Student: How does a small protein grip a site that combines a strand's backbone hydrogen-bonding groups, an oily patch and scattered charges? The target is phosphopantetheine adenylyltransferase from Natranaerobius thermophilus, and the binder is an 88-residue minibinder.

Target sequence: MKTVIYPGSFDPPTNGHLDIIQRAARVFDKVIVAVLNNPEKNPMFTVAERRKMLEMITKEYANVEIDDFNGLLVDYVREKQVSIVIKGLRAISDFENEMQMALTNRKLAPDIETIFMMTNHKCSFLSSSVVKEVVAFDGCIEGLVPEQIQDYIIEKRNSQRK

Starting binder: DEFFDRFALLIVRIHTDEDGNLDVKPRALLYDFEDEGDLIMAKEFLQKFAEWIERNFPDDPNFEENVEEIEEALEELTEARVRRRRRR

The two are predicted to dock like this:
Amino acid sequence: MKTVIYPGSFDPPTNGHLDIIQRAARVFDKVIVAVLNNPEKNPMFTVAERRKMLEMITKEYANVEIDDFNGLLVDYVREKQVSIVIKGLRAISDFENEMQMALTNRKLAPDIETIFMMTNHKCSFLSSSVVKEVVAFDGCIEGLVPEQIQDYIIEKRNSQRK
Amino acid sequence: DEFFDRFALLIVRIHTDEDGNLDVKPRALLYDFEDEGDLIMAKEFLQKFAEWIERNFPDDPNFEENVEEIEEALEELTEARVRRRRRR
């Protein structure tokens, strides 16, 4: 049985994230999608809200579990007794940063393997930051995030304006 | 490894061997490529990865093996057109 961890902020989840989750769910026996609780960030959504959105978009995948963690990724992965971490490669411009992070993780935990998965090319420029920027200017987020969470994201923006 | 054969697009493994050297196991999985754009992007990432190894690890004792693994993955992408691998 092969279990993997897909960590991220998911603030909010995007179609790029869902693409990786779907592909991983076909390949691995269990996929743990783990929301990073990073207090240094100023997220649009709470951890609970991000978990809810992830649950909404992954409920049809019986082998996908939603979790959250704080602290170092390598400590969480060891606590879960998992040896494989998935990272997405979405754009050529992200390549150098992703490789540098992988080198850092191998130094901290050489027994943990990082597997990079490429997203669908149509998602190559898509990030949570792009989604937040588009929604802040009342832009259309159709095609950027899964349908199931579009209204949730729009309603969050509206509540923050008040 | 059978789970890698089922995987979509591109897997790149970053690992440190017991001597502290770079150990790379890139695999291009064409199992669920949906169109030529995915294939083109996978080739571009593998080419960037080879350039990155040449730039950052030219003296790594595993250099030739790591580059050869990438070249093998590029060849797999070239030989395994999505239609042929999925529809044969």

Tutor: The starting design pairs its first strand with the target's T114 and F116, and lays its first helix across nonpolar target residues including I92, F95 and M99. All the structures and outcomes here are computed predictions, untested by experiment.

Student: The binder's A8 only grazes the target's R23 and V27. Does A to Q at position 8 make it bind better?

Tutor: No, predicted binding stays about the same. Q8 merely brushes R23, so its amide apparently finds no useful partner. The starting design remains the current lead.

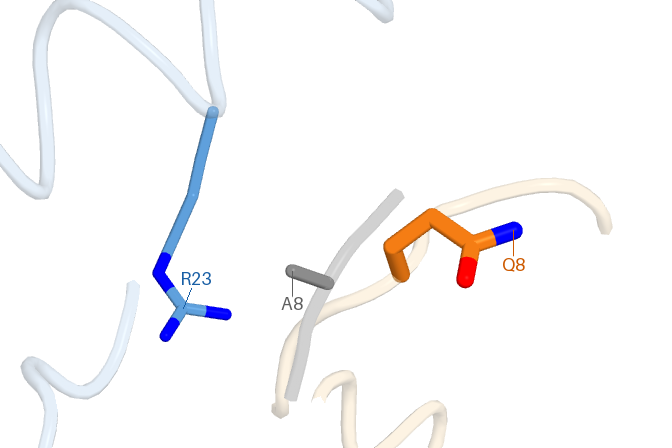
A to Q at position 8 beside target R23, with the old side chain gray, the new one orange and target residues blue. In every panel, a dashed line is a polar contact in that particular model; the text follows the consensus of the predictions, so the two can differ.

Student: In the binder's loops, R6 skims target R26 and V27, and F57 rests on target L103. How do R to K at position 6 and F to L at position 57 affect the bound state?

Tutor: The modelled bound state is essentially unaltered, so neither is kept. Neither new residue holds a contact, but added packing by binder I14 and W52 may compensate.

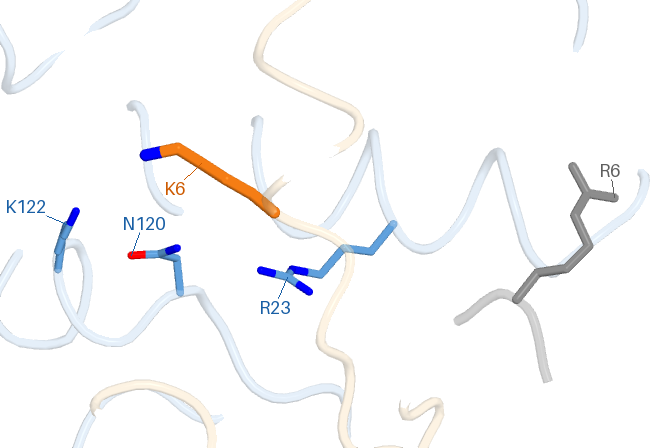
R to K at position 6, with the old binder overlaid on the new pose near target R23, N120 and K122.

Student: Binder L9 lies against target R23 and M118, while G37 hardly reaches target H121. What happens with L to H at position 9 and G to N at position 37?

Tutor: Binding is expected to stay level, and the lead stands. H9 hydrogen-bonds to R23 and N37 meets H121, but binder D32 and D35 lose their salt bridges. The gains and losses plausibly cancel.

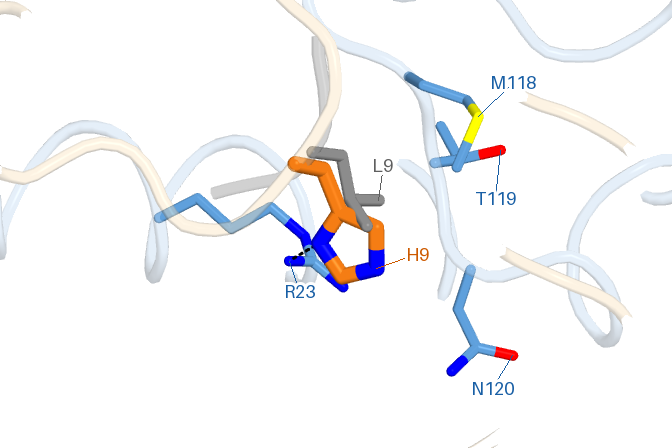
L to H at position 9, with target R23, M118, T119 and N120.

Student: R13, on the binder's first strand, forms a salt bridge with target E113. Is binding gained or reduced with R to S at position 13?

Tutor: Gained, by prediction, and this candidate becomes the current lead. S13 hydrogen-bonds to E113, and binder H15 now settles against that glutamate too. A short hydroxyl side chain may let the strands fit more snugly than arginine allows.

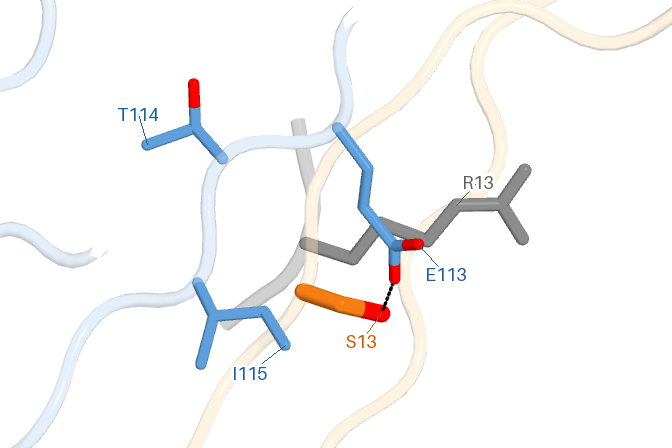
R to S at position 13, with target E113, T114 and I115.

Student: The binder's loop residue F7 has no lasting target contact. Does F to L at position 7 help or hurt?

Tutor: It hurts predicted binding and is dropped. L7 makes no stable contact either, and binder L10 and F45 lose packing against target M118 and A91, respectively. The ring may support the loop's shape, though its own contacts don't explain the result.

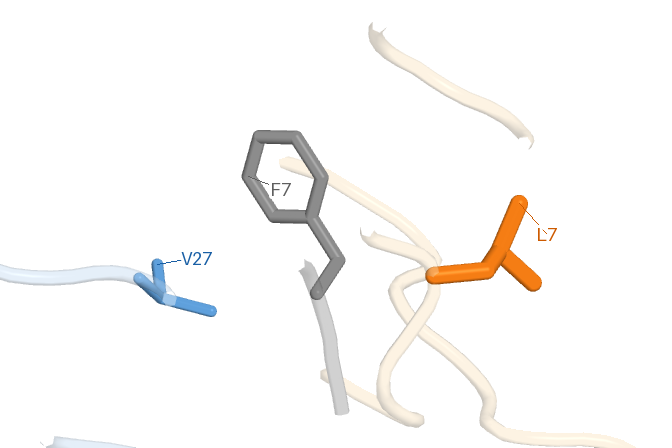
F to L at position 7, near target V27.

Student: Binder R6 now grazes target R23, and L22, on the second strand, grazes target R106. Explain what R to N at position 6 and L to A at position 22 do.

Tutor: They impair modelled binding, so the lead is unchanged. The candidate cannot be placed reliably on the target. Trimming L22 might weaken the binder's own sheet, but either swap could be responsible.

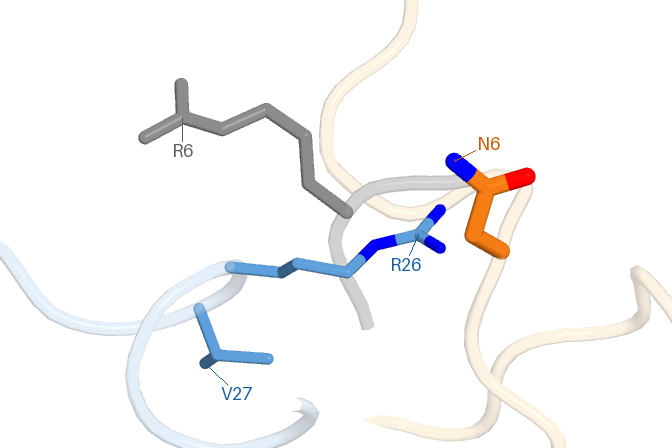
R to N at position 6, with the variant overlaid on the earlier pose near target R26 and V27.

Student: On the binder's helix, W52 covers target F95, M99 and L103, and R55 pairs with target E96. Do W to R at position 52 and R to S at position 55, plus R to Y at position 6, improve binding?

Tutor: No, this candidate is predicted to bind worse and is set aside. R52 takes over the E96 salt bridge, while S55 and Y6 hold nothing steadily. Uncovering the oily patch is a likely cost, although no swap is isolated.

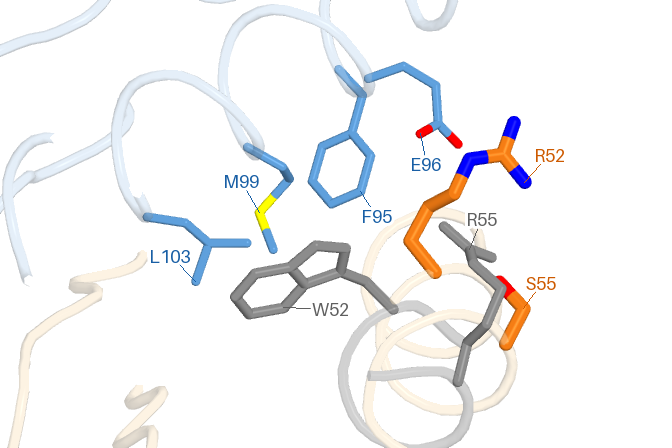
W to R at position 52 and R to S at position 55, with target F95, E96, M99 and L103.

Student: The lead still has R6 brushing target R23. How would you characterise the impact of R to E at position 6 alone?

Tutor: The computed bound state is stabilised, and E6 is carried forward. It has no persistent partner, so contacts don't explain the gain. A negative charge may suit the target's R23 and R26 at a distance, something lysine, asparagine and tyrosine cannot offer.

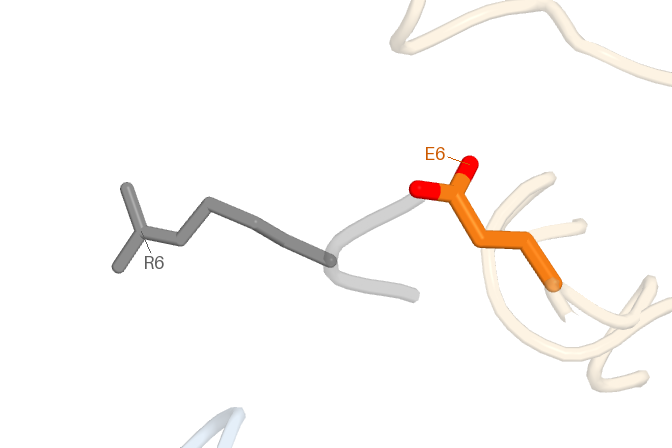
R to E at position 6, with the old binder overlaid on the new pose and no target residue close enough to draw.

Student: Binder E44 touches target I92, F45 sits among target L89, A91, I92, F95 and M118, and F49 meets target L89, F95, M99 and F116. What happens with E to Y at position 44, F to T at position 45 and F to Q at position 49?

Tutor: Predicted binding deteriorates sharply, and the lead stays. No trustworthy bound arrangement emerges. Replacing both rings with polar groups probably strips out the interface's hydrophobic centre, though Y44 may contribute.

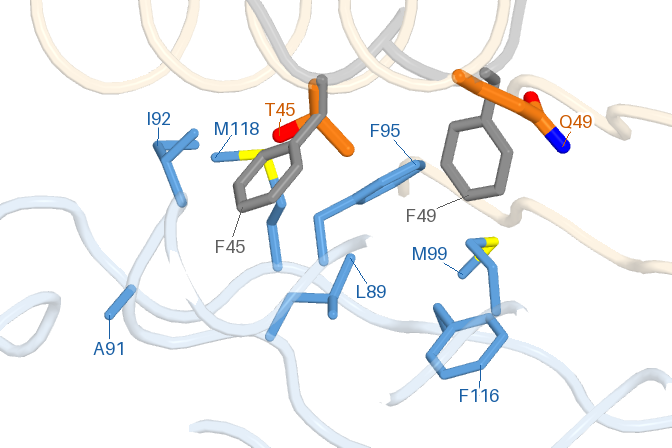
F to T at position 45 and F to Q at position 49, with target L89, A91, I92, F95, M99, F116 and M118.

Student: Binder S13 hydrogen-bonds to target E113, and N21 just reaches target R106. Is binding gained or reduced with S to N at position 13 and N to T at position 21?

Tutor: Greatly reduced in the model, so both are discarded. N13 only skims target E113 and T114, T21 has no firm contact, and binder I14 loses its backbone hydrogen bond to T114. That fits serine suiting this spot better than the larger asparagine or arginine, but T21 could share the blame.

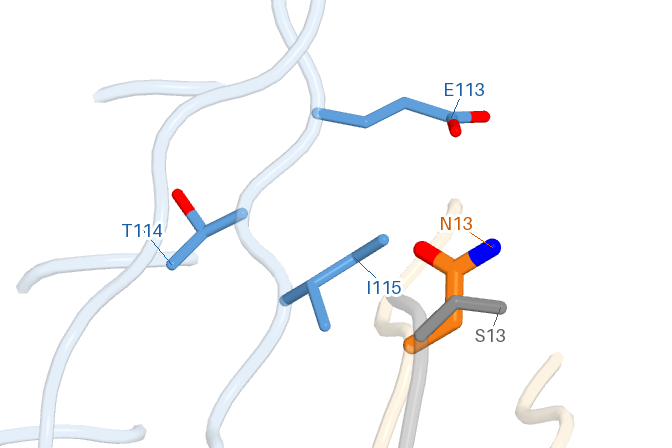
S to N at position 13, with target E113, T114 and I115.

Student: E34, in a binder loop, lightly touches target N120 and K122. Does E to D at position 34 help or hurt?

Tutor: It hurts predicted binding badly and is not kept. D34 has no steady contact, and binder D38 shifts its packing from target H121 to N120. The shorter side chain may disturb the loop, but these small changes hardly explain so large a loss.

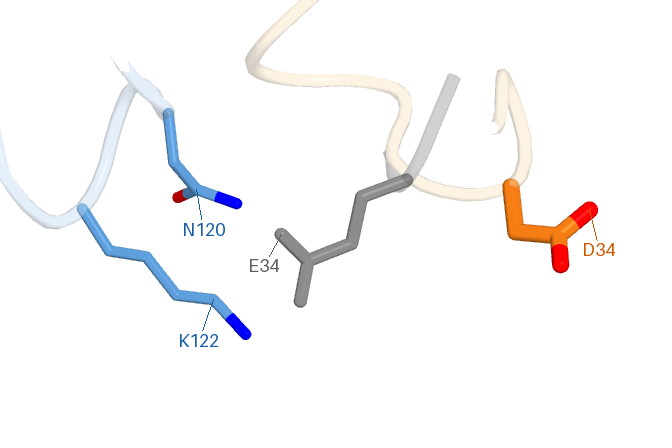
E to D at position 34, with target N120 and K122.

Student: On the binder's first strand, I11 leans on target M117, while T16 hydrogen-bonds to target R106 and touches P110. Explain what I to M at position 11 and T to S at position 16 do.

Tutor: They enhance computed binding, giving a new lead. M11 reaches target V27 and I115 as well as M117, S16 keeps threonine's contacts, and binder R27 gains a salt bridge to target E113. Flexible methionine may fill the nonpolar surface better, though the credit belongs to the pair.

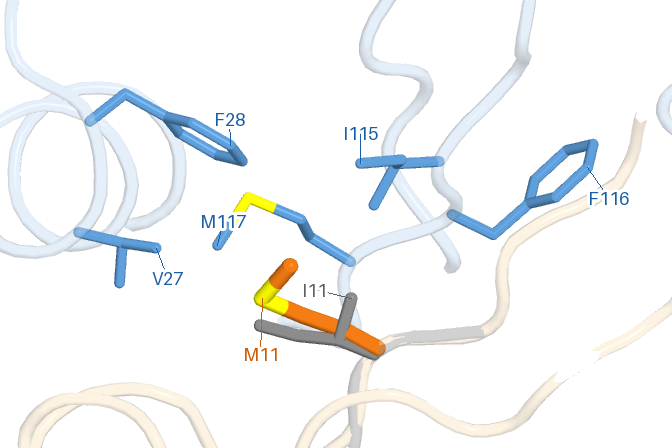
I to M at position 11, with target V27, F28, I115, F116 and M117.

Student: Binder V12 makes a backbone hydrogen bond with target F116. Does V to I at position 12 make it bind better?

Tutor: No, it is predicted to bind far worse, so valine stays. The hydrogen bond survives and binder F3 even gains packing, so the contacts don't account for this. Perhaps the extra carbon crowds the binder's interior.

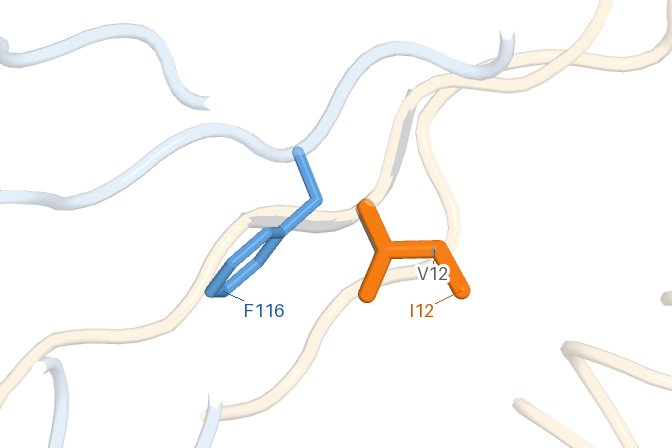
V to I at position 12, beside target F116.

Student: Binder L9 touches target R23 and M118, L10 pairs its backbone with M118 and nestles against it, and L22 now rests on target R106. How is the bound state affected by L to Q at position 9, L to A at position 10 and L to F at position 22?

Tutor: It is strongly destabilised in the prediction, and the lead holds. F22 still meets R106, but Q9 and A10 disengage, and binder F49 loses target L89 and F116. The leucines at 9 and 10 plausibly anchor this end of the strand, though the swaps' effects cannot be separated.

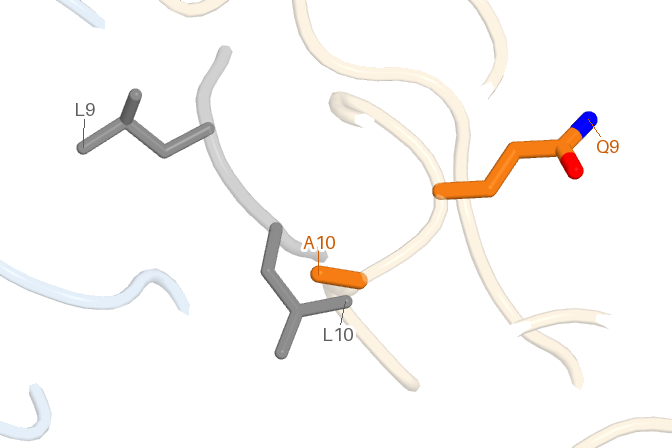
L to Q at position 9 and L to A at position 10, with the old binder overlaid on the new pose and no target residue close enough to draw.

Student: Binder D1 has no regular partner, F4 lies on target V27, and the helix's K48 lies across target I92 and F95. What happens with D to N at position 1, F to D at position 4 and K to A at position 48?

Tutor: Binding is expected to improve, and all three are kept. N1 stays free, D4 grazes target R26 and V27, and A48 retains F95. Aspartate may suit the positive neighbourhood, and alanine favors a helix while removing a charge beside the oily patch, but no single swap can claim the gain.

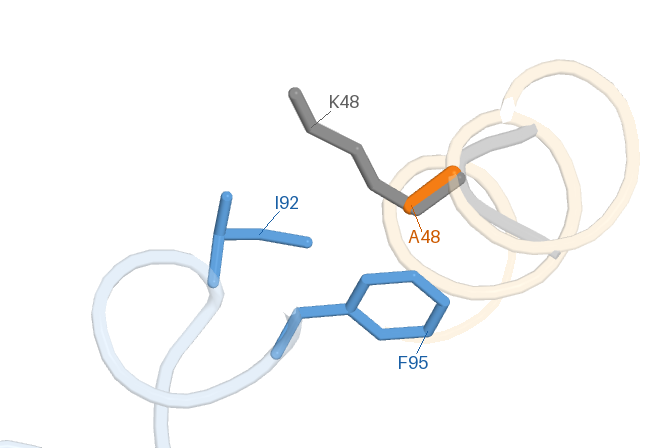
K to A at position 48, with target I92 and F95.

Student: Which design comes out best overall?

Tutor: That candidate, which carries N1, D4, E6, M11, S13, S16 and A48. Its predicted binding is far better than the starting design's, and its interface is modelled with confidence.

Final binder: NEFDDEFALLMVSIHSDEDGNLDVKPRALLYDFEDEGDLIMAKEFLQAFAEWIERNFPDDPNFEENVEEIEEALEELTEARVRRRRRR

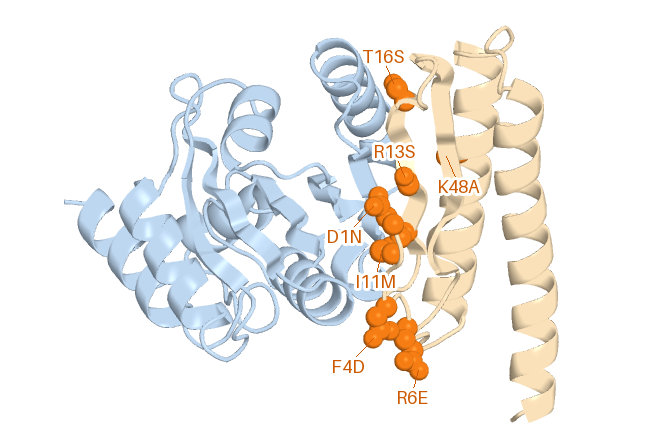
The whole final complex, with the target pale blue, the binder pale orange and side chains that differ from the start as orange spheres.

Student: So what does this target want from a binder?

Tutor: The predictions favor a strand whose L10, V12 and I14 pair with the backbone of target M118, F116 and T114. Along it, they favor a flexible nonpolar side chain at 11 and small hydroxyl groups at 13 and 16, facing target E113 and R106. On the helix, they favor aromatic F45, F49 and W52 over the patch around target F95 and M99, with alanine accepted at 48. Near the binder's N terminus, they favor negative charge, most clearly at 6.

They argue against polar replacements for those helix aromatics, extra bulk at 12 or 13, and giving up the leucines at 9 and 10 together. They also favor keeping binder F7 and E34, where even conservative swaps weaken modelled binding despite little direct contact beforehand.